# Designing a minibinder against ribosomal protein S6

The target is ribosomal protein S6 from an unclassified Cryptomonas, possibly a single domain of it: MNVKNLSVVSYETVYLIKPDVSEEQLFKIIEHYQDMLMERGAKNIIVQNRGRRNLKYPIKKIKDSIYIQMNYDANGESVRLFEHSMKISEHVVRYLTVRCF

The starting binder has 69 residues: QPSSSSDRLIAAVEELLAANGLELPEGYELVHVGEDDDDEDPEEEIKDLLELAEFLIERFRREEERESQ

Structure prediction before any mutation:
Amino acid sequence: MNVKNLSVVSYETVYLIKPDVSEEQLFKIIEHYQDMLMERGAKNIIVQNRGRRNLKYPIKKIKDSIYIQMNYDANGESVRLFEHSMKISEHVVRYLTVRCF
Amino acid sequence: QPSSSSDRLIAAVEELLAANGLELPEGYELVHVGEDDDDEDPEEEIKDLLELAEFLIERFRREEERESQ
């Protein structure tokens, strides 16, 4: 495949976690995603809990969520796997990633 | 090749952002490489993604103000 898919680029993902998870479960979810990225070679991982926030528009009838912001340097394959993991998660309501190139 | 539904969702979100006078900083782009369920209402999914995109844009603006003083 081409070189840009193997290049390390800066990403930011915001993911929303259902508000009914416990604090312990929240920490485990975040740690799981950090570990997943690190195992795939991601660097400079910064996690910020942006807190429980009301949604302007309910998402799947949920009116608030816990916003987690994660900044990391990774290749595109790692991001694809990370997003897939969030898609199938029972705890993540929605996610969105931006790429800095 | 990425799913065409993901590309269409990103394009729709970007179009709505632009219509509201919002855009990501230069050098940034939305990515959404996950697969969508065909059973979901696309209009609702676009609104969900739009809310997250607006959150990111507002955060970038706050960070630019802090750095610029």

The site centres on the target's β-sheet. The binder's strand pairs with the target strand running from Val93 to Cys100, while its second helix lies across target Val14, Leu16 and Leu96. Basic target residues, including Arg50, Lys56, Lys60 and Arg94, border this hydrophobic patch.

All structures and effects described here come from computation, and none was measured in the laboratory. Each candidate carries one or two binder mutations and is compared with the reference, the best design up to that point.

## Asp48Ser

Problem: What happens when Asp48Ser removes a negative charge from the binder's second helix?

Solution: The candidate is predicted to bind better and becomes the reference. Aspartate forms a salt bridge with target Arg94. Serine offers a hydrogen bond instead and stays against target Ile59, while binder Lys47 gains contact with target Tyr57. A small, neutral side chain may be easier to bury beside isoleucine than a carboxylate.

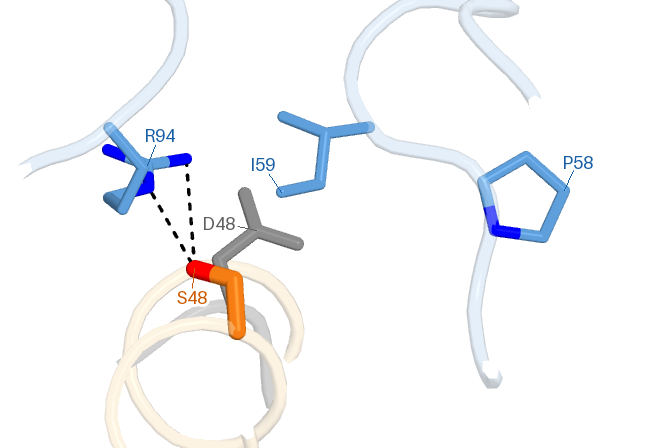
Asp48Ser is shown with target Pro58, Ile59 and Arg94, with the old side chain gray, the new one orange and target residues blue. Only one of the repeated predictions is pictured each time, with dashes for its possible hydrogen bonds; the text follows the consensus of the predictions, so the two can differ.

## Gly34Asp

Problem: Does the binder's strand profit from the added charge of Gly34Asp?

Solution: The mutation is predicted to be neutral, so the reference stands. Glycine only grazes target Tyr95, whereas aspartate makes a backbone hydrogen bond with it and a salt bridge with target Arg94. Binder Glu29 and Leu56 lose some packing, which may offset these gains.

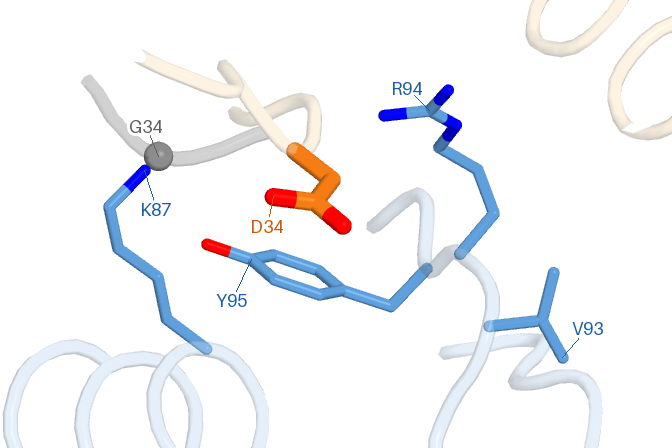
Gly34Asp appears with target Lys87, Val93, Arg94 and Tyr95, the old binder overlaid on the new pose.

## Val33His/Glu54Trp

Problem: How does Val33His/Glu54Trp fare, with a ring added to both strand and helix?

Solution: Predicted binding is about the same, and neither mutation is kept. Valine makes only glancing contacts, but histidine reaches target Val79 and Arg80 and hydrogen-bonds to target Glu83. Tryptophan gives up the salt bridge to target Lys56 and hardly meets that residue. The effects may cancel, or both may be small.

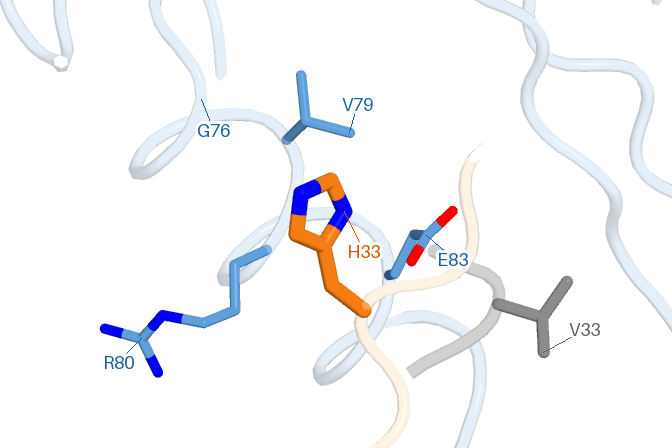
Val33His is drawn near target Val79, Arg80 and Glu83, the old binder overlaid on the new pose.

## Leu56Gln

Problem: Can the second helix accept a polar side chain through Leu56Gln?

Solution: It can, since the mutation is predicted to be neutral, though it is not adopted. Leucine rests against target Glu12, Val14 and Leu96. Glutamine keeps Val14, loses Leu96 and hydrogen-bonds to Glu12. The position seems to straddle the edge of the hydrophobic patch, where either chemistry finds a partner.

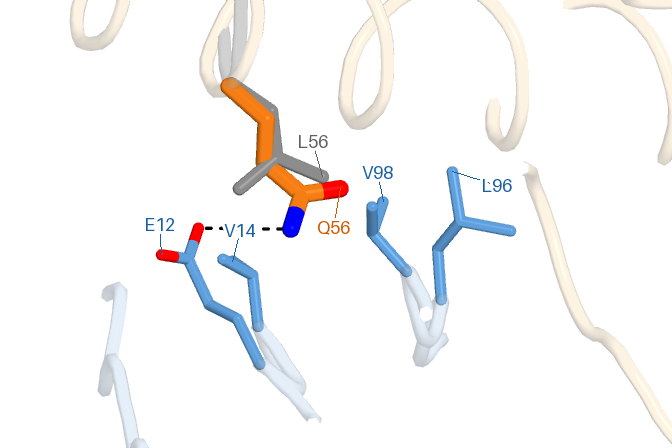
Leu56Gln is shown with target Glu12, Val14, Leu96 and Val98.

## Glu51Gln/Ala53Trp

Problem: What follows when Glu51Gln/Ala53Trp removes a charge and adds bulk in the same helix?

Solution: This candidate is predicted to bind worse and is set aside. Like glutamate, glutamine hydrogen-bonds to the backbone of target Lys56, and it also reaches that of Tyr57. Tryptophan presses on target Leu96, which alanine only brushes, while binder Leu56 loses that contact. Crowding or the lost charge near Lys56 could be responsible, but the pair does not separate them.

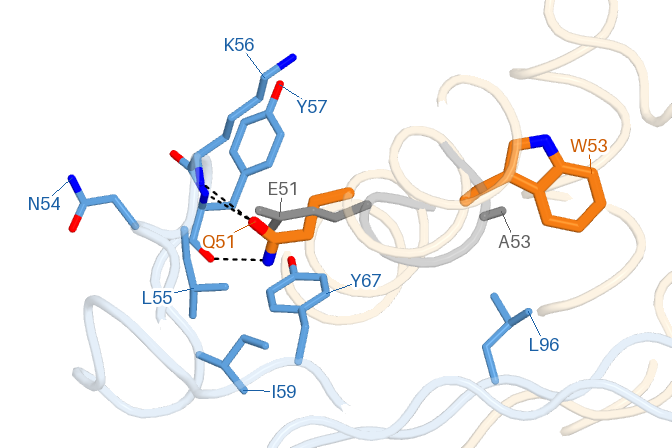
Glu51Gln/Ala53Trp appears with target Leu55, Lys56, Tyr57 and Leu96.

## Leu52Ile

Problem: Does side-chain branching matter in the middle of the helix, as altered by Leu52Ile?

Solution: No appreciable change in binding is predicted, and leucine stays. Both isomers sit against target Leu16, Arg94 and Leu96, with isoleucine trading target Tyr95 for Val14. The patch apparently accepts either shape at this size.

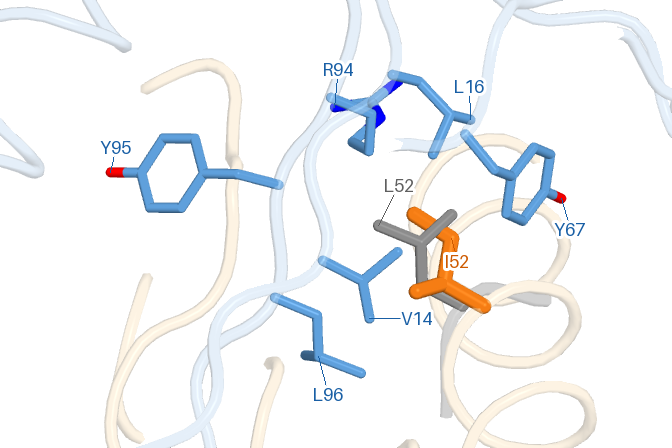
Leu52Ile is shown among target Val14, Leu16, Tyr67, Arg94, Tyr95 and Leu96.

## Gln1Tyr

Problem: What does Gln1Tyr do at the binder's N-terminus?

Solution: Its predicted effect is neutral, leaving the reference unchanged. Neither glutamine nor tyrosine holds a lasting contact with the target, so the ring presumably has no surface to bury.

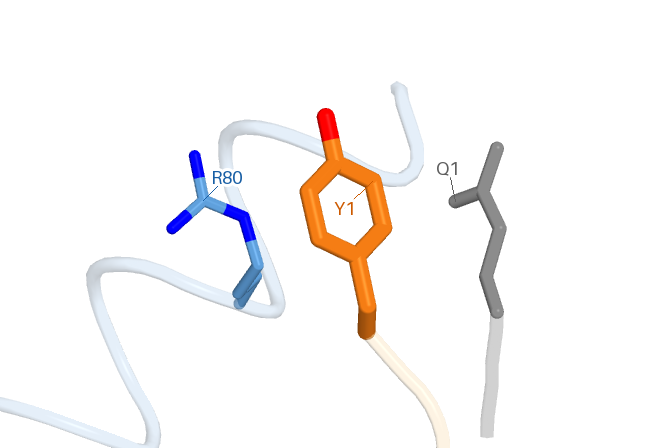
Gln1Tyr is drawn with target Arg80, the old binder overlaid on the new pose.

## Asp37Tyr/Ala53Tyr

Problem: Are two tyrosines, introduced into loop and helix by Asp37Tyr/Ala53Tyr, an advantage?

Solution: The pair is predicted to be deleterious and is dropped. Binder Asp37 forms a salt bridge with target Lys87, while its replacement finds no stable partner. Binder Glu40 also loses its bridge to target Arg94. Tyr53 leans on target Leu96, as tryptophan does there. Both candidates with a large ring at 53 fare worse, which suggests limited room, although each carries another mutation.

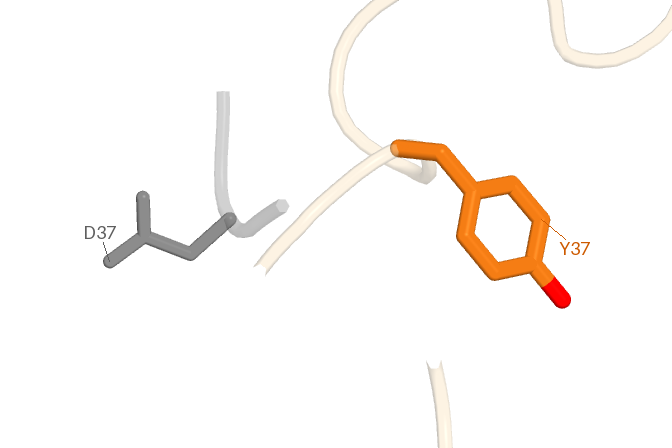
Asp37Tyr is shown with the old binder overlaid on the new pose and no target residue near enough to draw.

## Tyr28Phe/Val33Ala

Problem: What comes of trimming two strand residues with Tyr28Phe/Val33Ala?

Solution: The candidate is predicted to bind about as well as the reference, which is retained. Phenylalanine preserves tyrosine's contact with target Cys100 and adds target Val98, so the hydroxyl looks dispensable. Alanine, like valine, only skims target Tyr95 and Leu96.

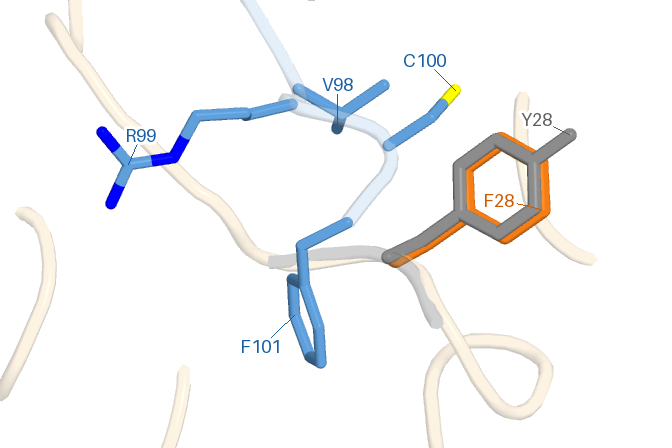
Tyr28Phe appears with target Val98, Arg99, Cys100 and Phe101.

## Glu44Trp/Lys47Val

Problem: How does the early part of the second helix respond to the more hydrophobic Glu44Trp/Lys47Val?

Solution: Binding is predicted to be far worse, and the candidate is discarded. In the reference, Glu44 lies at the fringe of target Pro58, Ile59 and Lys60, and Lys47 rests on target Tyr57. The mutant cannot be placed on the target with confidence, so its contacts offer no explanation. A bulky tryptophan or valine's low helix propensity might contribute.

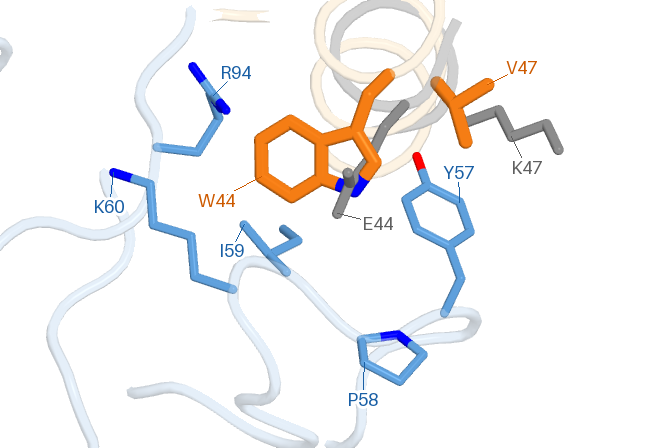
Glu44Trp/Lys47Val is shown with target Tyr57, Pro58, Ile59, Lys60 and Arg94.

## Leu52Ile/Glu54Gln

Problem: What if the isoleucine is combined with a lost charge, in Leu52Ile/Glu54Gln?

Solution: Together they are predicted to be neutral and are not carried forward. Isoleucine covers leucine's partners and adds target Val14. Glutamine loses the salt bridge to target Lys56. Since Leu52Ile alone is also neutral, that bridge probably contributes little.

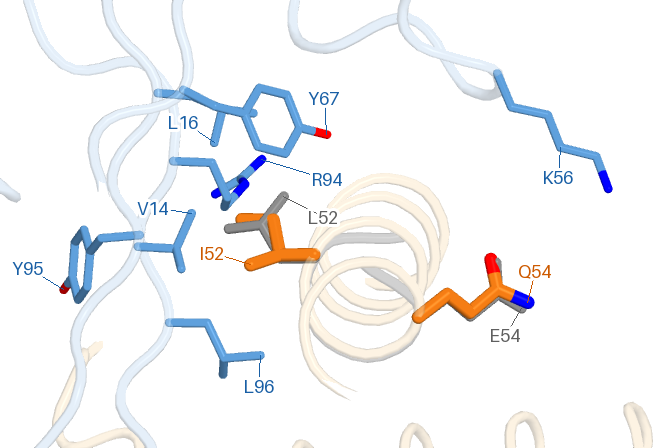
Leu52Ile/Glu54Gln is drawn with target Val14, Leu16, Lys56, Arg94 and Leu96.

## Phe55Tyr

Problem: Is the hydroxyl that Phe55Tyr adds to the second helix worth having?

Solution: Predicted binding is essentially unchanged, so phenylalanine remains. Either ring nestles among target Val14, Arg50, Arg53 and Tyr67, and tyrosine adds a hydrogen bond to Arg50. That bond may simply replace one that the arginine would make with water.

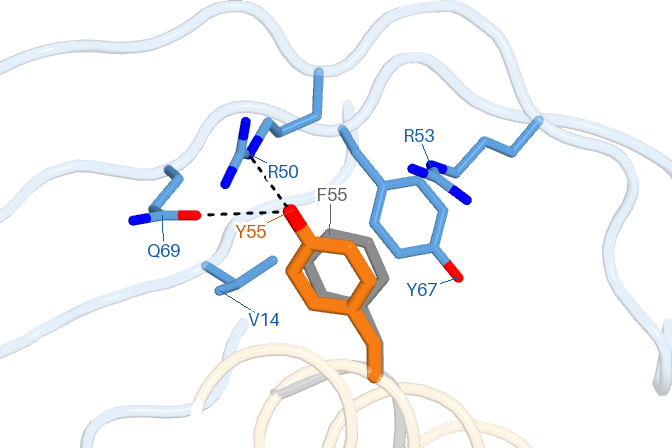
Phe55Tyr is shown among target Val14, Arg50, Arg53, Tyr67 and Gln69.

## Val33Ala

Problem: What does the strand mutation Val33Ala do on its own?

Solution: It is predicted to be neutral, and the reference stays. Valine lightly touches target Glu83, Tyr95 and Leu96, while alanine settles against Glu83. With histidine also tolerated in a double mutant, this position appears undemanding.

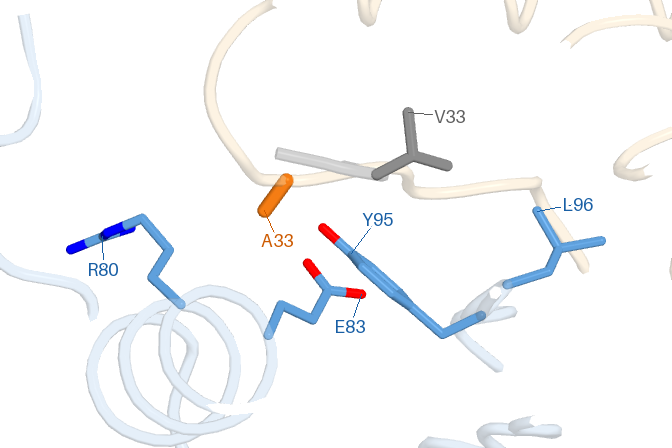
Val33Ala appears with target Arg80, Glu83, Tyr95 and Leu96.

## Gly27Ile/Tyr28Val

Problem: How do two β-branched residues, from Gly27Ile/Tyr28Val, suit the entrance to the strand?

Solution: Worse binding is predicted, and both are left behind. Glycine makes a backbone hydrogen bond with target Phe101, which isoleucine loses as it meets target Arg80. Valine fails to keep tyrosine's contact with target Cys100. This end of the strand pairing seems to loosen, whether from losing glycine's flexibility, the ring or both.

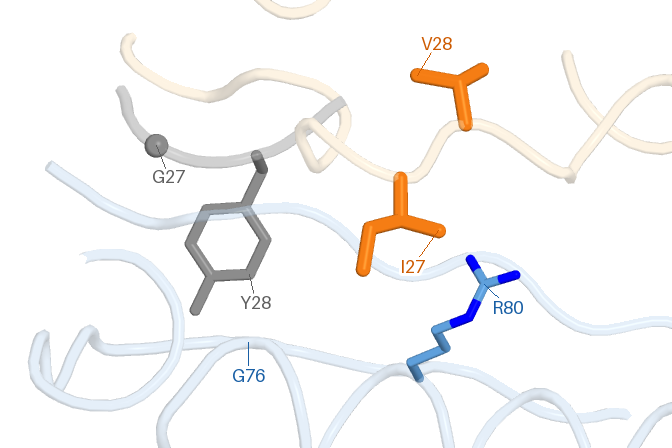
Gly27Ile/Tyr28Val is drawn with target Gly76 and Arg80, the old binder overlaid on the new pose.

## Leu24Arg

Problem: What is the effect of Leu24Arg, in the loop before the strand?

Solution: The mutation is predicted to be deleterious and is not kept. Leucine lies against target Val98, whereas arginine makes no persistent contact. The likely cost is a lost hydrophobic contact, and a positive charge may also be unwelcome near such a basic surface.

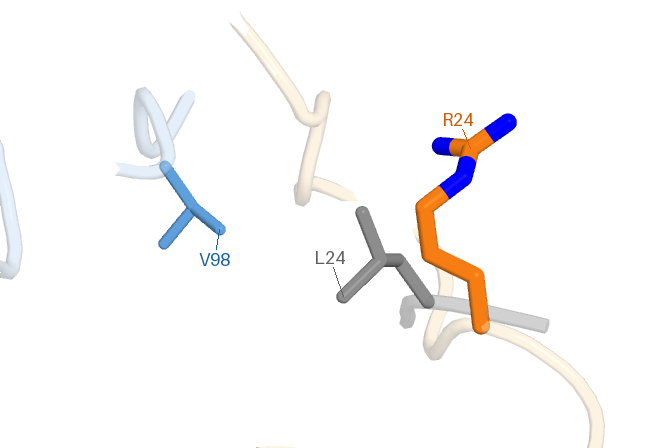
Leu24Arg is shown with target Val98.

## Glu35Gly

Problem: What happens when Glu35Gly removes a side chain at the end of the strand?

Solution: This candidate is predicted to bind better and takes over as the reference, retaining Ser48. Glutamate's backbone hydrogen bond to target Lys87 disappears, and glycine only skirts target Val93, Arg94 and Tyr95. Its neighbours gain, however: binder Gly34 pairs with the backbone of target Tyr95, binder Asp36 forms a salt bridge with target Lys60, and binder Leu30 reaches target Val98. Binder Leu56 loses some packing.

Glycine's flexibility may let the strand and loop settle more comfortably. The bonds from Gly34 and Asp36 are unlikely to be the whole explanation, since both also appear with Glu51Gln/Ala53Trp.

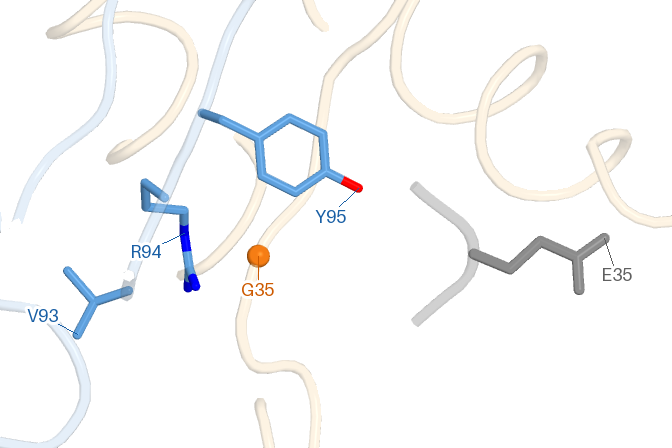
Glu35Gly appears with target Val93, Arg94 and Tyr95, the old binder overlaid on the new pose.

## Tyr28His/Glu45Met

Problem: How does Tyr28His/Glu45Met fare, with a smaller ring in the strand and a nonpolar residue in the helix?

Solution: The pair is predicted to be beneficial, and both mutations join Ser48 and Gly35 in the reference. Histidine keeps tyrosine's contact with target Cys100 but not with Val98. Methionine lies along target Arg94, which glutamate scarcely reaches, and binder Arg59 gains contact with target Arg50. Arginine's long side chain is a plausible partner for methionine, but neither mutation is tested alone, so the credit stays with the pair.

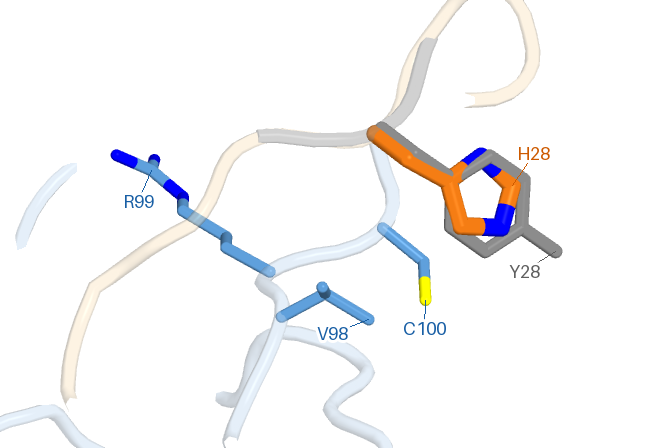
Tyr28His is shown with target Val98, Arg99 and Cys100.

## His32Leu

Problem: Does the middle of the strand prefer the hydrophobic side chain of His32Leu?

Solution: The prediction is neutral, and histidine is retained. It touches target Glu83 and makes a backbone hydrogen bond with target Thr97, while leucine contacts target Tyr95 instead. Binder His28 and Val33 gain packing as binder Leu30 and Val31 lose some, suggesting an even exchange.

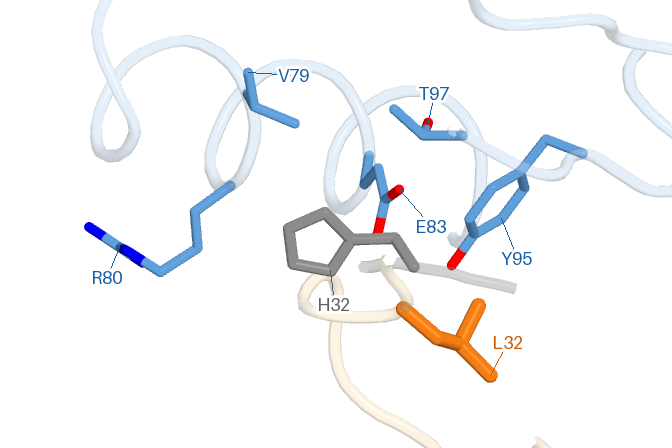
His32Leu is drawn with target Val79, Arg80, Glu83, Tyr95 and Thr97.

## Glu44Asp

Problem: Does it matter if Glu44Asp shortens an acidic side chain early in the second helix?

Solution: Binding is predicted to stay about level, so the reference holds. Neither residue keeps a regular contact with the target, and the charge is conserved.

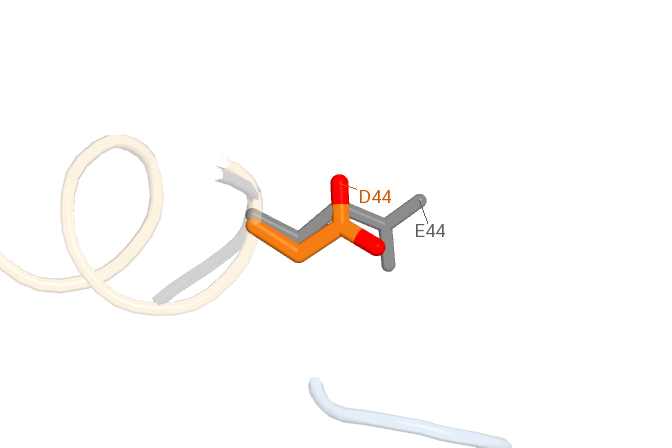
Glu44Asp is shown with no target residue close enough to draw.

## What this target wants from a binder

The best design carries Tyr28His/Glu35Gly/Glu45Met/Asp48Ser. It is predicted to bind far better than the starting binder, and its interface is modelled with confidence.

Its sequence is: QPSSSSDRLIAAVEELLAANGLELPEGHELVHVGGDDDDEDPEEMIKSLLELAEFLIERFRREEERESQ

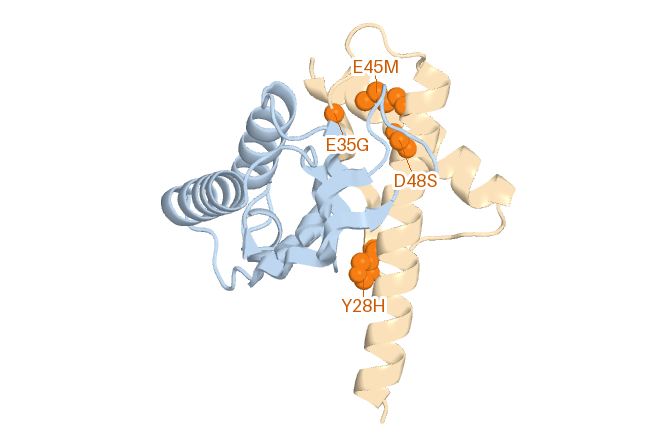
The final complex shows the target in pale blue, the binder in pale orange and the side chains that differ from the start as orange spheres.

The predictions favor a binder strand that pairs with the target backbone from Phe101 to Val93, using binder positions 27 to 36. They support glycine at 35, leucine at 24 and, less certainly, glycine at 27 with a ring at 28. Binder Leu30 and Val31 supply hydrophobic packing along the way.

On the helix, the favored designs cover the hydrophobic patch with leucine or isoleucine at 52 and phenylalanine or tyrosine at 55. Around target Arg94, they have a small polar residue at 48 and methionine at 45, the latter tested only with His28. Binder Glu51 and Arg59 provide polar anchors, and the acidic loop meets target Lys60 and Arg94. Binder positions 1, 32, 33, 54 and 56 tolerate the changes tried.

The predictions disfavor arginine at 24 and, with the caution due to paired mutations, large rings at 53, β-branched residues at 27 and 28, and above all Glu44Trp/Lys47Val. Although this site is rich in basic residues, an extra salt bridge or hydrogen bond does not by itself ensure better predicted binding.